The surface this nanobody covers is mostly loop: two stretches of the target, far apart in sequence, meet beside a short piece of helix. The target is a bacterial DinB-like domain-containing protein. Every structure and binding outcome here comes from computation rather than measurement.

Target: MTAKEAILLNFKETRRRSINLWKGIPIDFLHWKPDHEAMSCIEMVRHVLESEHIYHVIIQNRGELGDFKSPWDNLPYTTVEQELDFAQFFSDKFMQEIKDYSEDDLSTIEIIRPTKNQRKILGDYLNRIVFHEAVHMGQLLSYLRTLGIERPLIWD

Starting nanobody: QVQLVESGGGLVQPGGSLRLSCAASGSIISRNAHGWYRQAPGKQRELVAHIARNGNTHYADSVKGRFTISRDNAKNTVYLQMNSLKPEDTAVYYCNERRPLPGADGLGNGPVRKSWGQGTQVTVSS

Backbone model:
Amino acid sequence: MTAKEAILLNFKETRRRSINLWKGIPIDFLHWKPDHEAMSCIEMVRHVLESEHIYHVIIQNRGELGDFKSPWDNLPYTTVEQELDFAQFFSDKFMQEIKDYSEDDLSTIEIIRPTKNQRKILGDYLNRIVFHEAVHMGQLLSYLRTLGIERPLIWD
Amino acid sequence: QVQLVESGGGLVQPGGSLRLSCAASGSIISRNAHGWYRQAPGKQRELVAHIARNGNTHYADSVKGRFTISRDNAKNTVYLQMNSLKPEDTAVYYCNERRPLPGADGLGNGPVRKSWGQGTQVTVSS
């Protein structure tokens, strides 16, 4: 297995588990949050999907976003299915771009963000995106436990 | 084993108020999540109000600002205060309790014990 294949597998399996979790959120609790400053369940779903696209744009720029305008700006929240449908185009485009990198690209392309004092190779940057999604899966599992809602099995 | 007994329903005029009570036995309400649901004839049961294990409340849009869920831990009782009642609020109201149980493998995916009361009728008559 190449490093690129391992990264792609990790993206695929993490998103499969996230989707299973997200689809298990009852519609009555999509807007629930643990406190006034937290994201709600559906806001967290969008945050993961939008953040993936934001990181993709950062990778395309090899650095800072610049004059970025999010495609999610001013979109109303409705259902998990609609969030997944809207994001599909952006996710597919990002996965194809990852497939197009060489193994050498993963260690030679650098992502440089002076505003964050960050300099990271592409392979590391790609792994950070999956880590970010997994952190939010853990937060949502905690939300469901606090609500008294069954948590989907995501350990398969 | 867990029993939930609703009371406080009845007939009330539009604009009136009622307070529903859900007395729990066989469980400790402060450790669990609770909800009030309602079912009108010919309709599906719908969530009205929810109080999570941490005390955070959540309401259906149709009742926000009019209904308040609360708990009295000393009396082991969950309440629904219903103000500014409308004919559309006519339904049987059910209390439930949800207790997350430990998972067998320790992964936090354990089952949730669900308990329901028998329901109490609320009728808002013009």
């Amino acid at each position: 297995m190449t490093a690129k294949e391992a990264i792609l597998l990790n993206f695929k399996e993490t998103r499969r588990r996230s989707i299973n979790l997200w689809k298990g959120i009852p519609i009555d609790f999509l807007h629930w949050k643990p406190d006034h400053e937290a994201m709600s369940c559906i806001e967290m779903v969008r945050h993961v999907l939008e953040s993936e696209h934001i990181y993709h744009v950062i990778i395309q720029n090899r650095g800072e976003l610049g004059d970025f305008k999010s495609p999610w700006d001013n979109l109303p929240y409705t259902t998990v299915e609609q969030e997944l449908d809207f994001a599909q185009f952006f996710s597919d485009k990002f996965m194809q771009e990852i497939k197009d990198y060489s193994e050498d690209d993963l260690s030679t392309i650098e992502i440089i963000r002076p505003t964050k004092n960050q300099r990271k190779i592409l392979g590391d940057y790609l792994n950070r995106i999956v880590f970010h999604e997994a952190v939010h899966m853990g937060q949502l599992l905690s939300y469901l436990r606090t609500l008294g809602i069954e948590r989907p099995l995501i350990w398969d | 084993q867990v029993q939930l007994v609703e009371s406080g329903g009845g007939l009330v005029q539009p604009g009136g108020s009622l307070r529903l009570s859900c007395a729990a036995s066989g469980s400790i309400i402060s450790r669990n999540a609770h909800g009030w649901y309602r079912q009108a004839p010919g309709k599906q049961r719908e969530l009205v109000a929810h109080i999570a294990r941490n005390g955070n409340t959540h309401y259906a849009d149709s009742v926000k600002g009019r209904f308040t869920i609360s708990r009295d831990n000393a009396k082991n009782t969950v309440y629904l205060q219903m103000n500014s009642l409308k004919p559309e609020d006519t339904a049987v109201y059910y209390c439930n309790e949800r207790r997350p149980l430990p998972g067998a493998d320790g992964l936090g995916n354990g089952p949730v014990r669900k308990s329901w009361g028998q329901g109490t009728q609320v009728t808002v008559s013009s």

Numbering is sequential along each chain, with no antibody scheme applied. The binder's CDR2 lies across target residues D28 to P34 and T146 to L147, while CDR3 reaches from target R145 to W155. Mutations are always in the binder, and each variant is built on and compared with the working design, the best one so far.

R113K exchanges one positive side chain for another at a CDR3 position with no lasting target contact. The two designs are predicted to be equivalent. Lysine finds no partner either, and although binder L107 picks up a hydrogen bond to the backbone of target W155, arginine stays.

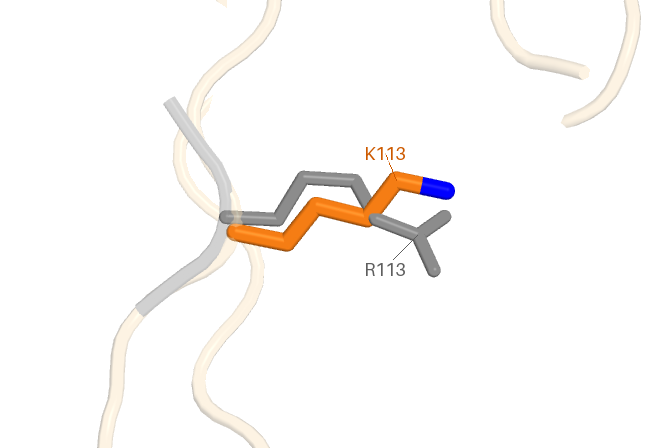
R113K, with no target residue near enough to draw; close-ups show old side chains in gray, new ones in orange and target residues in blue. In every panel, a dashed line is a polar contact in that particular model; some don't hold up in repeat predictions, and the text doesn't count them.

V112H/K114N alters two CDR3 contacts: V112 rests against target G148, I149 and E150, and K114 forms a salt bridge with E150. With both introduced, predicted binding weakens. The variant has no reliable placement on the target. A polar ring may suit the valine's spot poorly, and asparagine cannot make a salt bridge, but the effects can't be separated.

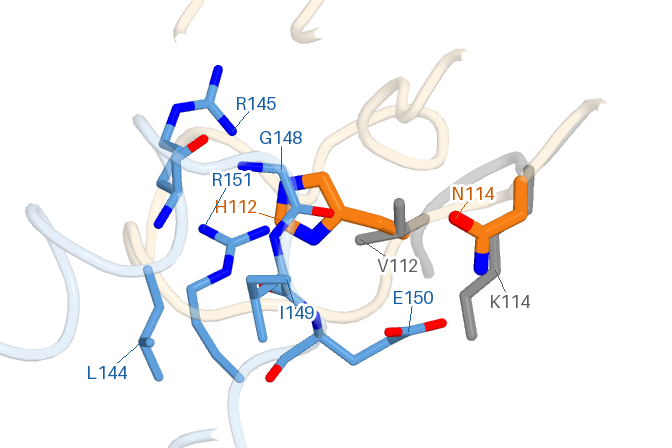
V112H/K114N, overlaid on the earlier pose near target G148 to R151.

N56D changes a CDR2 asparagine that hydrogen-bonds to the backbone of target K33 and P34. The computed verdict is a loss, with no trustworthy pose. Aspartate is similar in size but lacks the amide's hydrogen-bond donor, and it would put a negative charge near target D35. Either could explain the drop.

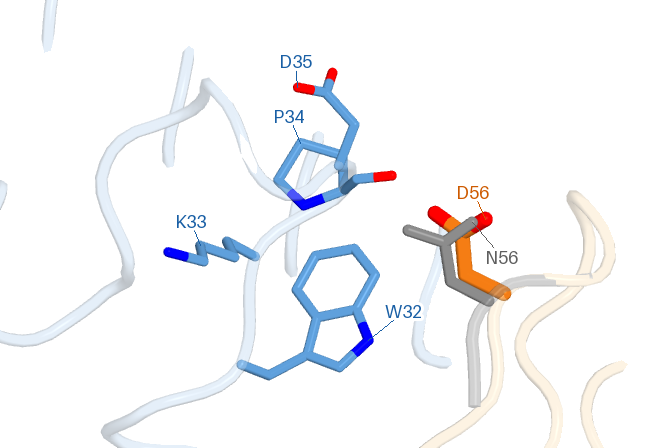
N56D beside target W32, K33, P34 and D35.

N56M/P111K replaces the same asparagine, along with a CDR3 proline that has no steady contact. The pair is predicted to be better and becomes the working design. M56 lies against target W32, P34 and D35, while K111 only grazes E150. Methionine's flexible, nonpolar chain plausibly suits the tryptophan and proline rings, though this variant alone can't assign the credit.

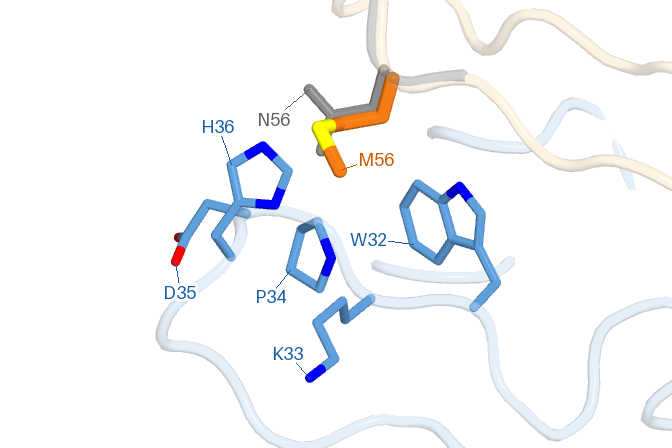
N56M among target residues W32 to H36.

N54Y/V112Y puts tyrosines on both sides of the interface. In the working design, CDR2's N54 touches target T146 and hydrogen-bonds to the P34 backbone, and V112 still covers G148 to E150. The mutations sharply weaken predicted binding, and the pose becomes uncertain. One or both rings may be too bulky for sites that held compact residues.

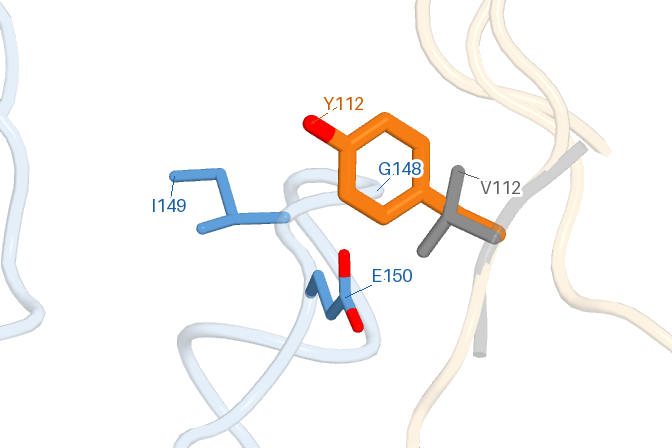
V112Y next to target G148, I149 and E150.

R53N removes a positive charge in CDR2 that sits close to another, target R145. The old residue also shares a backbone-to-backbone hydrogen bond with T146. The modelled result is neutral, so arginine remains. N53 keeps that bond and touches T146, suggesting that the main chain matters more here than the like charges do.

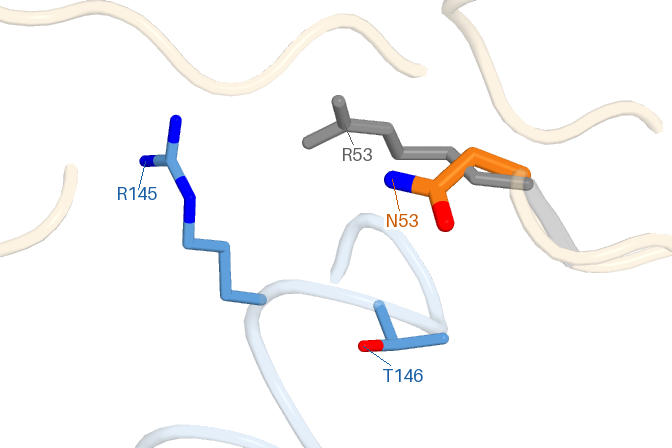
R53N with target R145 and T146.

R53N/V112D repeats that swap, at the T146 contact, and places an acid where valine meets target G148 to E150. This variant is predicted to be far worse and has no dependable pose. Since R53N alone was harmless, V112D is the likely cause. It brings a negative charge toward E150, into a spot where a nonpolar group was nestled.

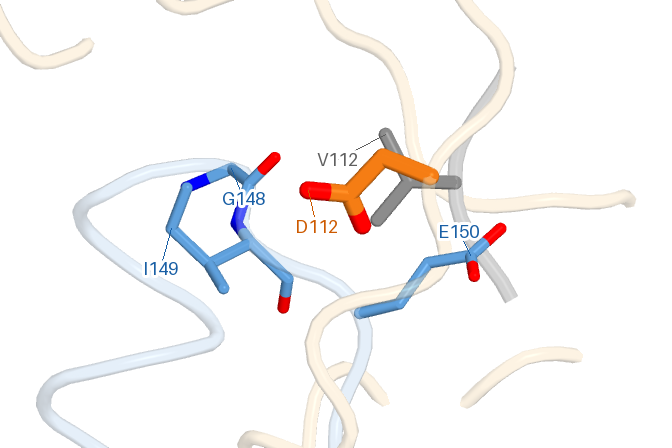
V112D, overlaid on the earlier pose at target G148, I149 and E150.

P100V replaces a CDR3 proline that leans on target R145. Predicted binding improves, and the mutation is carried forward. V100 touches both R145 and G148, while binder G110 gives up a backbone hydrogen bond with R151. Valine stays small and nonpolar but frees the backbone from proline's ring, which may let the loop settle more comfortably.

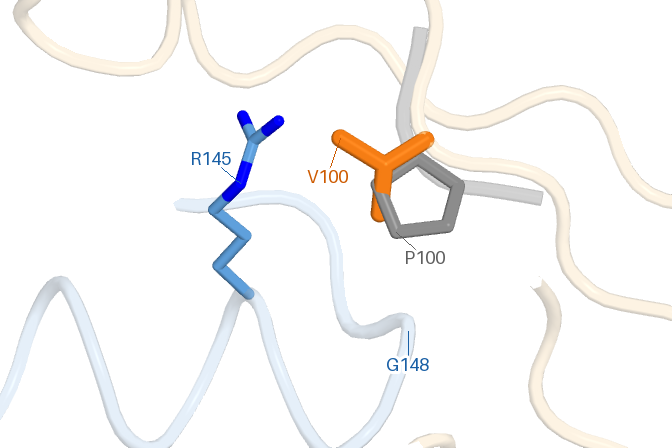
P100V against target R145 and G148.

R31I swaps a charged CDR1 residue with no regular target contact for a nonpolar one. The computed verdict is neutral. Isoleucine also stays out of reach, which probably explains why so large a chemical change matters so little. It is not kept.

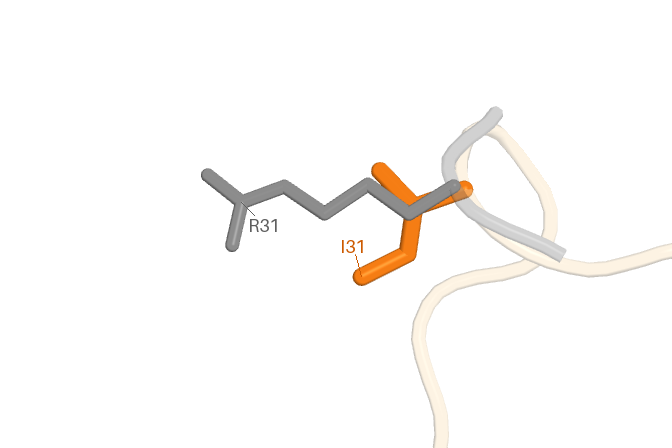
R31I, with no target residue within drawing distance.

G108I/V112I enlarges two CDR3 residues: G108, whose backbone hydrogen-bonds to target R151, and the valine over G148 to E150. The pair is predicted to match the working design, which stays as it is. I112 keeps all three of valine's partners. I108 meets target W155 in place of the hydrogen bond, but binder L107 loses its own W155 contact, so this looks like a trade.

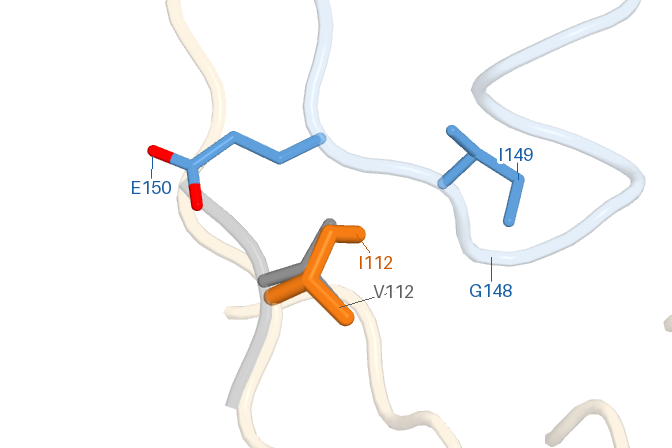
V112I alongside target G148, I149 and E150.

M56N restores the original asparagine where methionine touches target W32, P34 and D35, leaving K111 and V100 in place. Predicted binding weakens. N56 hydrogen-bonds to the K33 backbone, but the side-chain packing is gone, and binder N54 loses its bond to P34. This isolates methionine's value, so it stays: covering this loop seems to be worth more than the hydrogen bond.

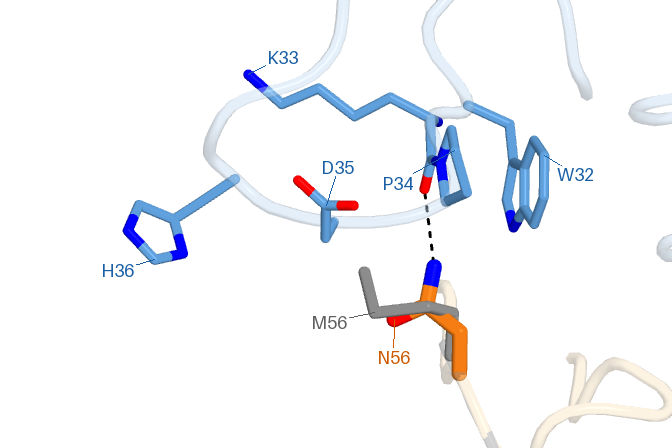
M56N facing target W32 through H36.

R98I/V112T changes two CDR3 residues that touch target G148, with the valine also reaching I149 and E150. The modelled result is a large loss. I98 still meets G148, but T112 retains only E150. Threonine is shaped like valine with a hydroxyl replacing one methyl, so polarity is a plausible culprit, although losing the arginine could contribute too.

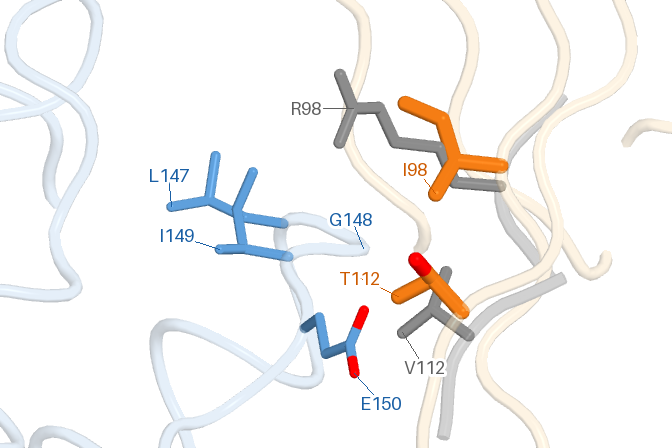
R98I/V112T around target L147 to E150.

N54D/R98I combines the same replacement at the G148 contact with an acid in place of the asparagine that meets target P34 and T146. It is predicted to be far worse, with no convincing placement. Aspartate's side chain cannot donate a hydrogen bond to a backbone carbonyl, which may matter at P34. R98I has now featured in two large losses, but never alone.

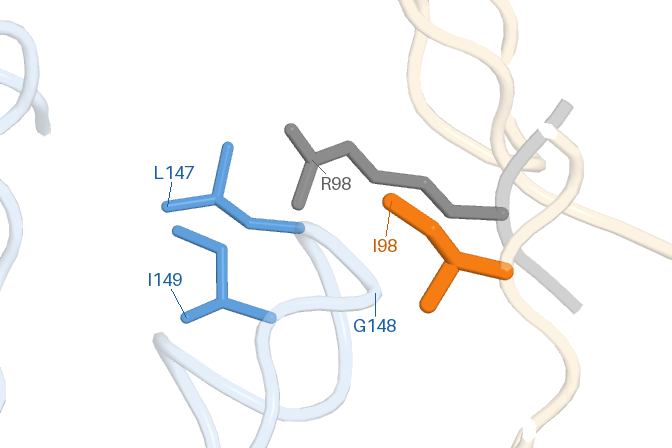
R98I near target L147, G148 and I149.

L107F offers an aromatic ring where a CDR3 leucine rests on target W155. Predicted binding is essentially unchanged, and leucine is retained. F107 touches the same tryptophan, so either nonpolar side chain appears to be enough.

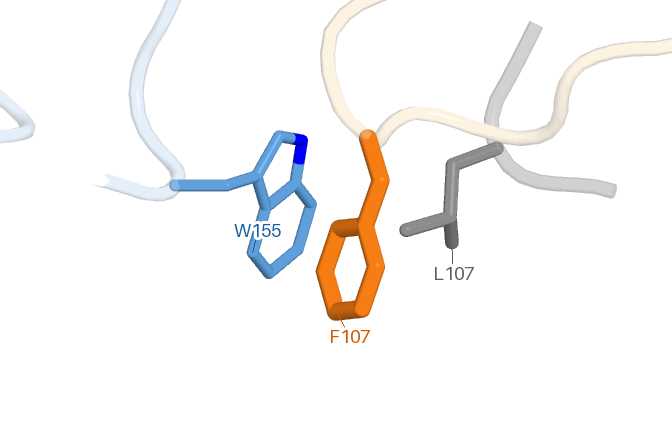
L107F at target W155, with the old binder overlaid on the new pose.

A33D/G110N modifies two small residues at the edge of contact. CDR1's A33 brushes target T146, L147 and G148, and CDR3's G110 skims E150 and R151. The computed verdict is a heavy loss, and the pose is unresolved. A light contact need not mean spare room: aspartate may be crowded or partly buried, or the loop may need glycine's flexibility.

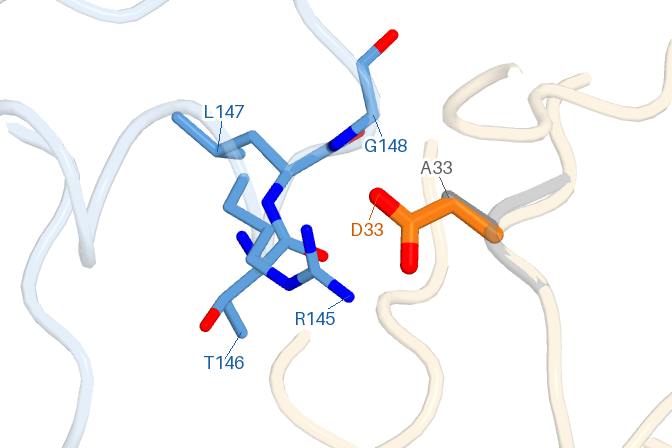
A33D, overlaid on the earlier pose beside target R145 to G148.

N54D/L107F revisits the asparagine at target P34 and T146 together with the leucine at W155. The combination is predicted to be much worse and yields no reliable pose. L107F was neutral by itself, which points to N54D. That fits a site needing a small, uncharged hydrogen-bond donor, as does the earlier loss involving tyrosine.

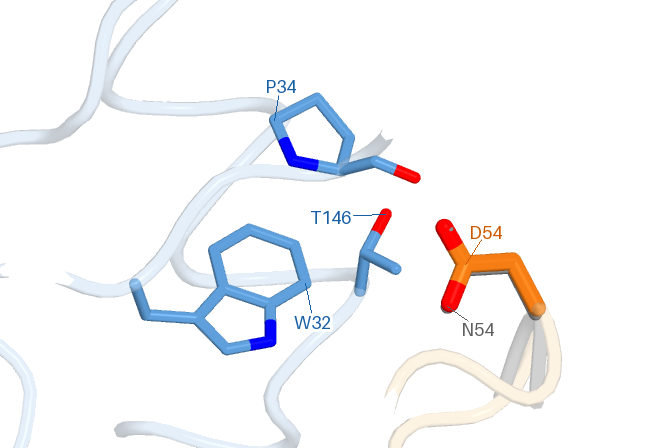
N54D with target W32, P34 and T146.

D105N/K114Q neutralizes two CDR3 charges. Neither has a steady target contact at this stage, since K114's early salt bridge with E150 no longer persists. Predicted binding improves, and both mutations are kept. Neither new residue makes a steady contact, so the contacts don't explain the gain.

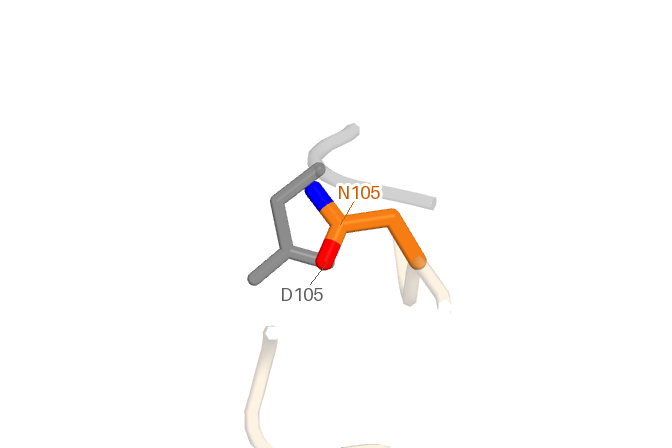
D105N, with no target residue close enough to show.

That variant is the best overall, carrying N56M/P100V/D105N/P111K/K114Q. It is predicted to bind far better than the starting nanobody, with moderate confidence in the modelled interface.

Final nanobody: QVQLVESGGGLVQPGGSLRLSCAASGSIISRNAHGWYRQAPGKQRELVAHIARNGMTHYADSVKGRFTISRDNAKNTVYLQMNSLKPEDTAVYYCNERRVLPGANGLGNGKVRQSWGQGTQVTVSS

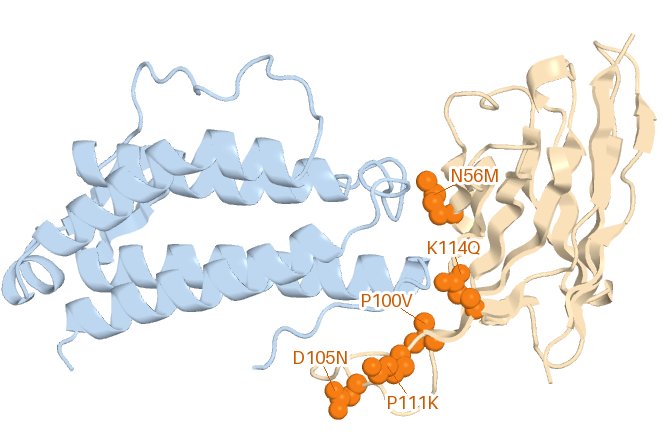
The final complex, with the target in pale blue, the binder in pale orange and side chains that differ from the start as orange spheres.

For this target, the predictions favor nonpolar side chains of modest size, supported by hydrogen bonds to exposed backbone. Around the first target loop, that means methionine at binder position 56, covering W32 and P34 to H36, and asparagine at 54, bonding to P34. Binder L47, H50, A52 and H58 complete this side of the interface, over target D28, F29, W32, T146 and L147, though none was varied. Position 53 holds T146 through its backbone and accepts arginine or asparagine.

In CDR3, the predictions favor valine at 100 against target R145, valine or perhaps isoleucine at 112 over G148 to E150, and leucine or phenylalanine at 107 against W155. R98, beside target G148 and I149, is safest left alone, as are the small binder residues A33 and G110.

The clearest things to avoid are acids at binder positions 54, 56 and 112. Polar or aromatic residues at 112 and tyrosine at 54 also accompany predicted losses, though only ever alongside a second mutation.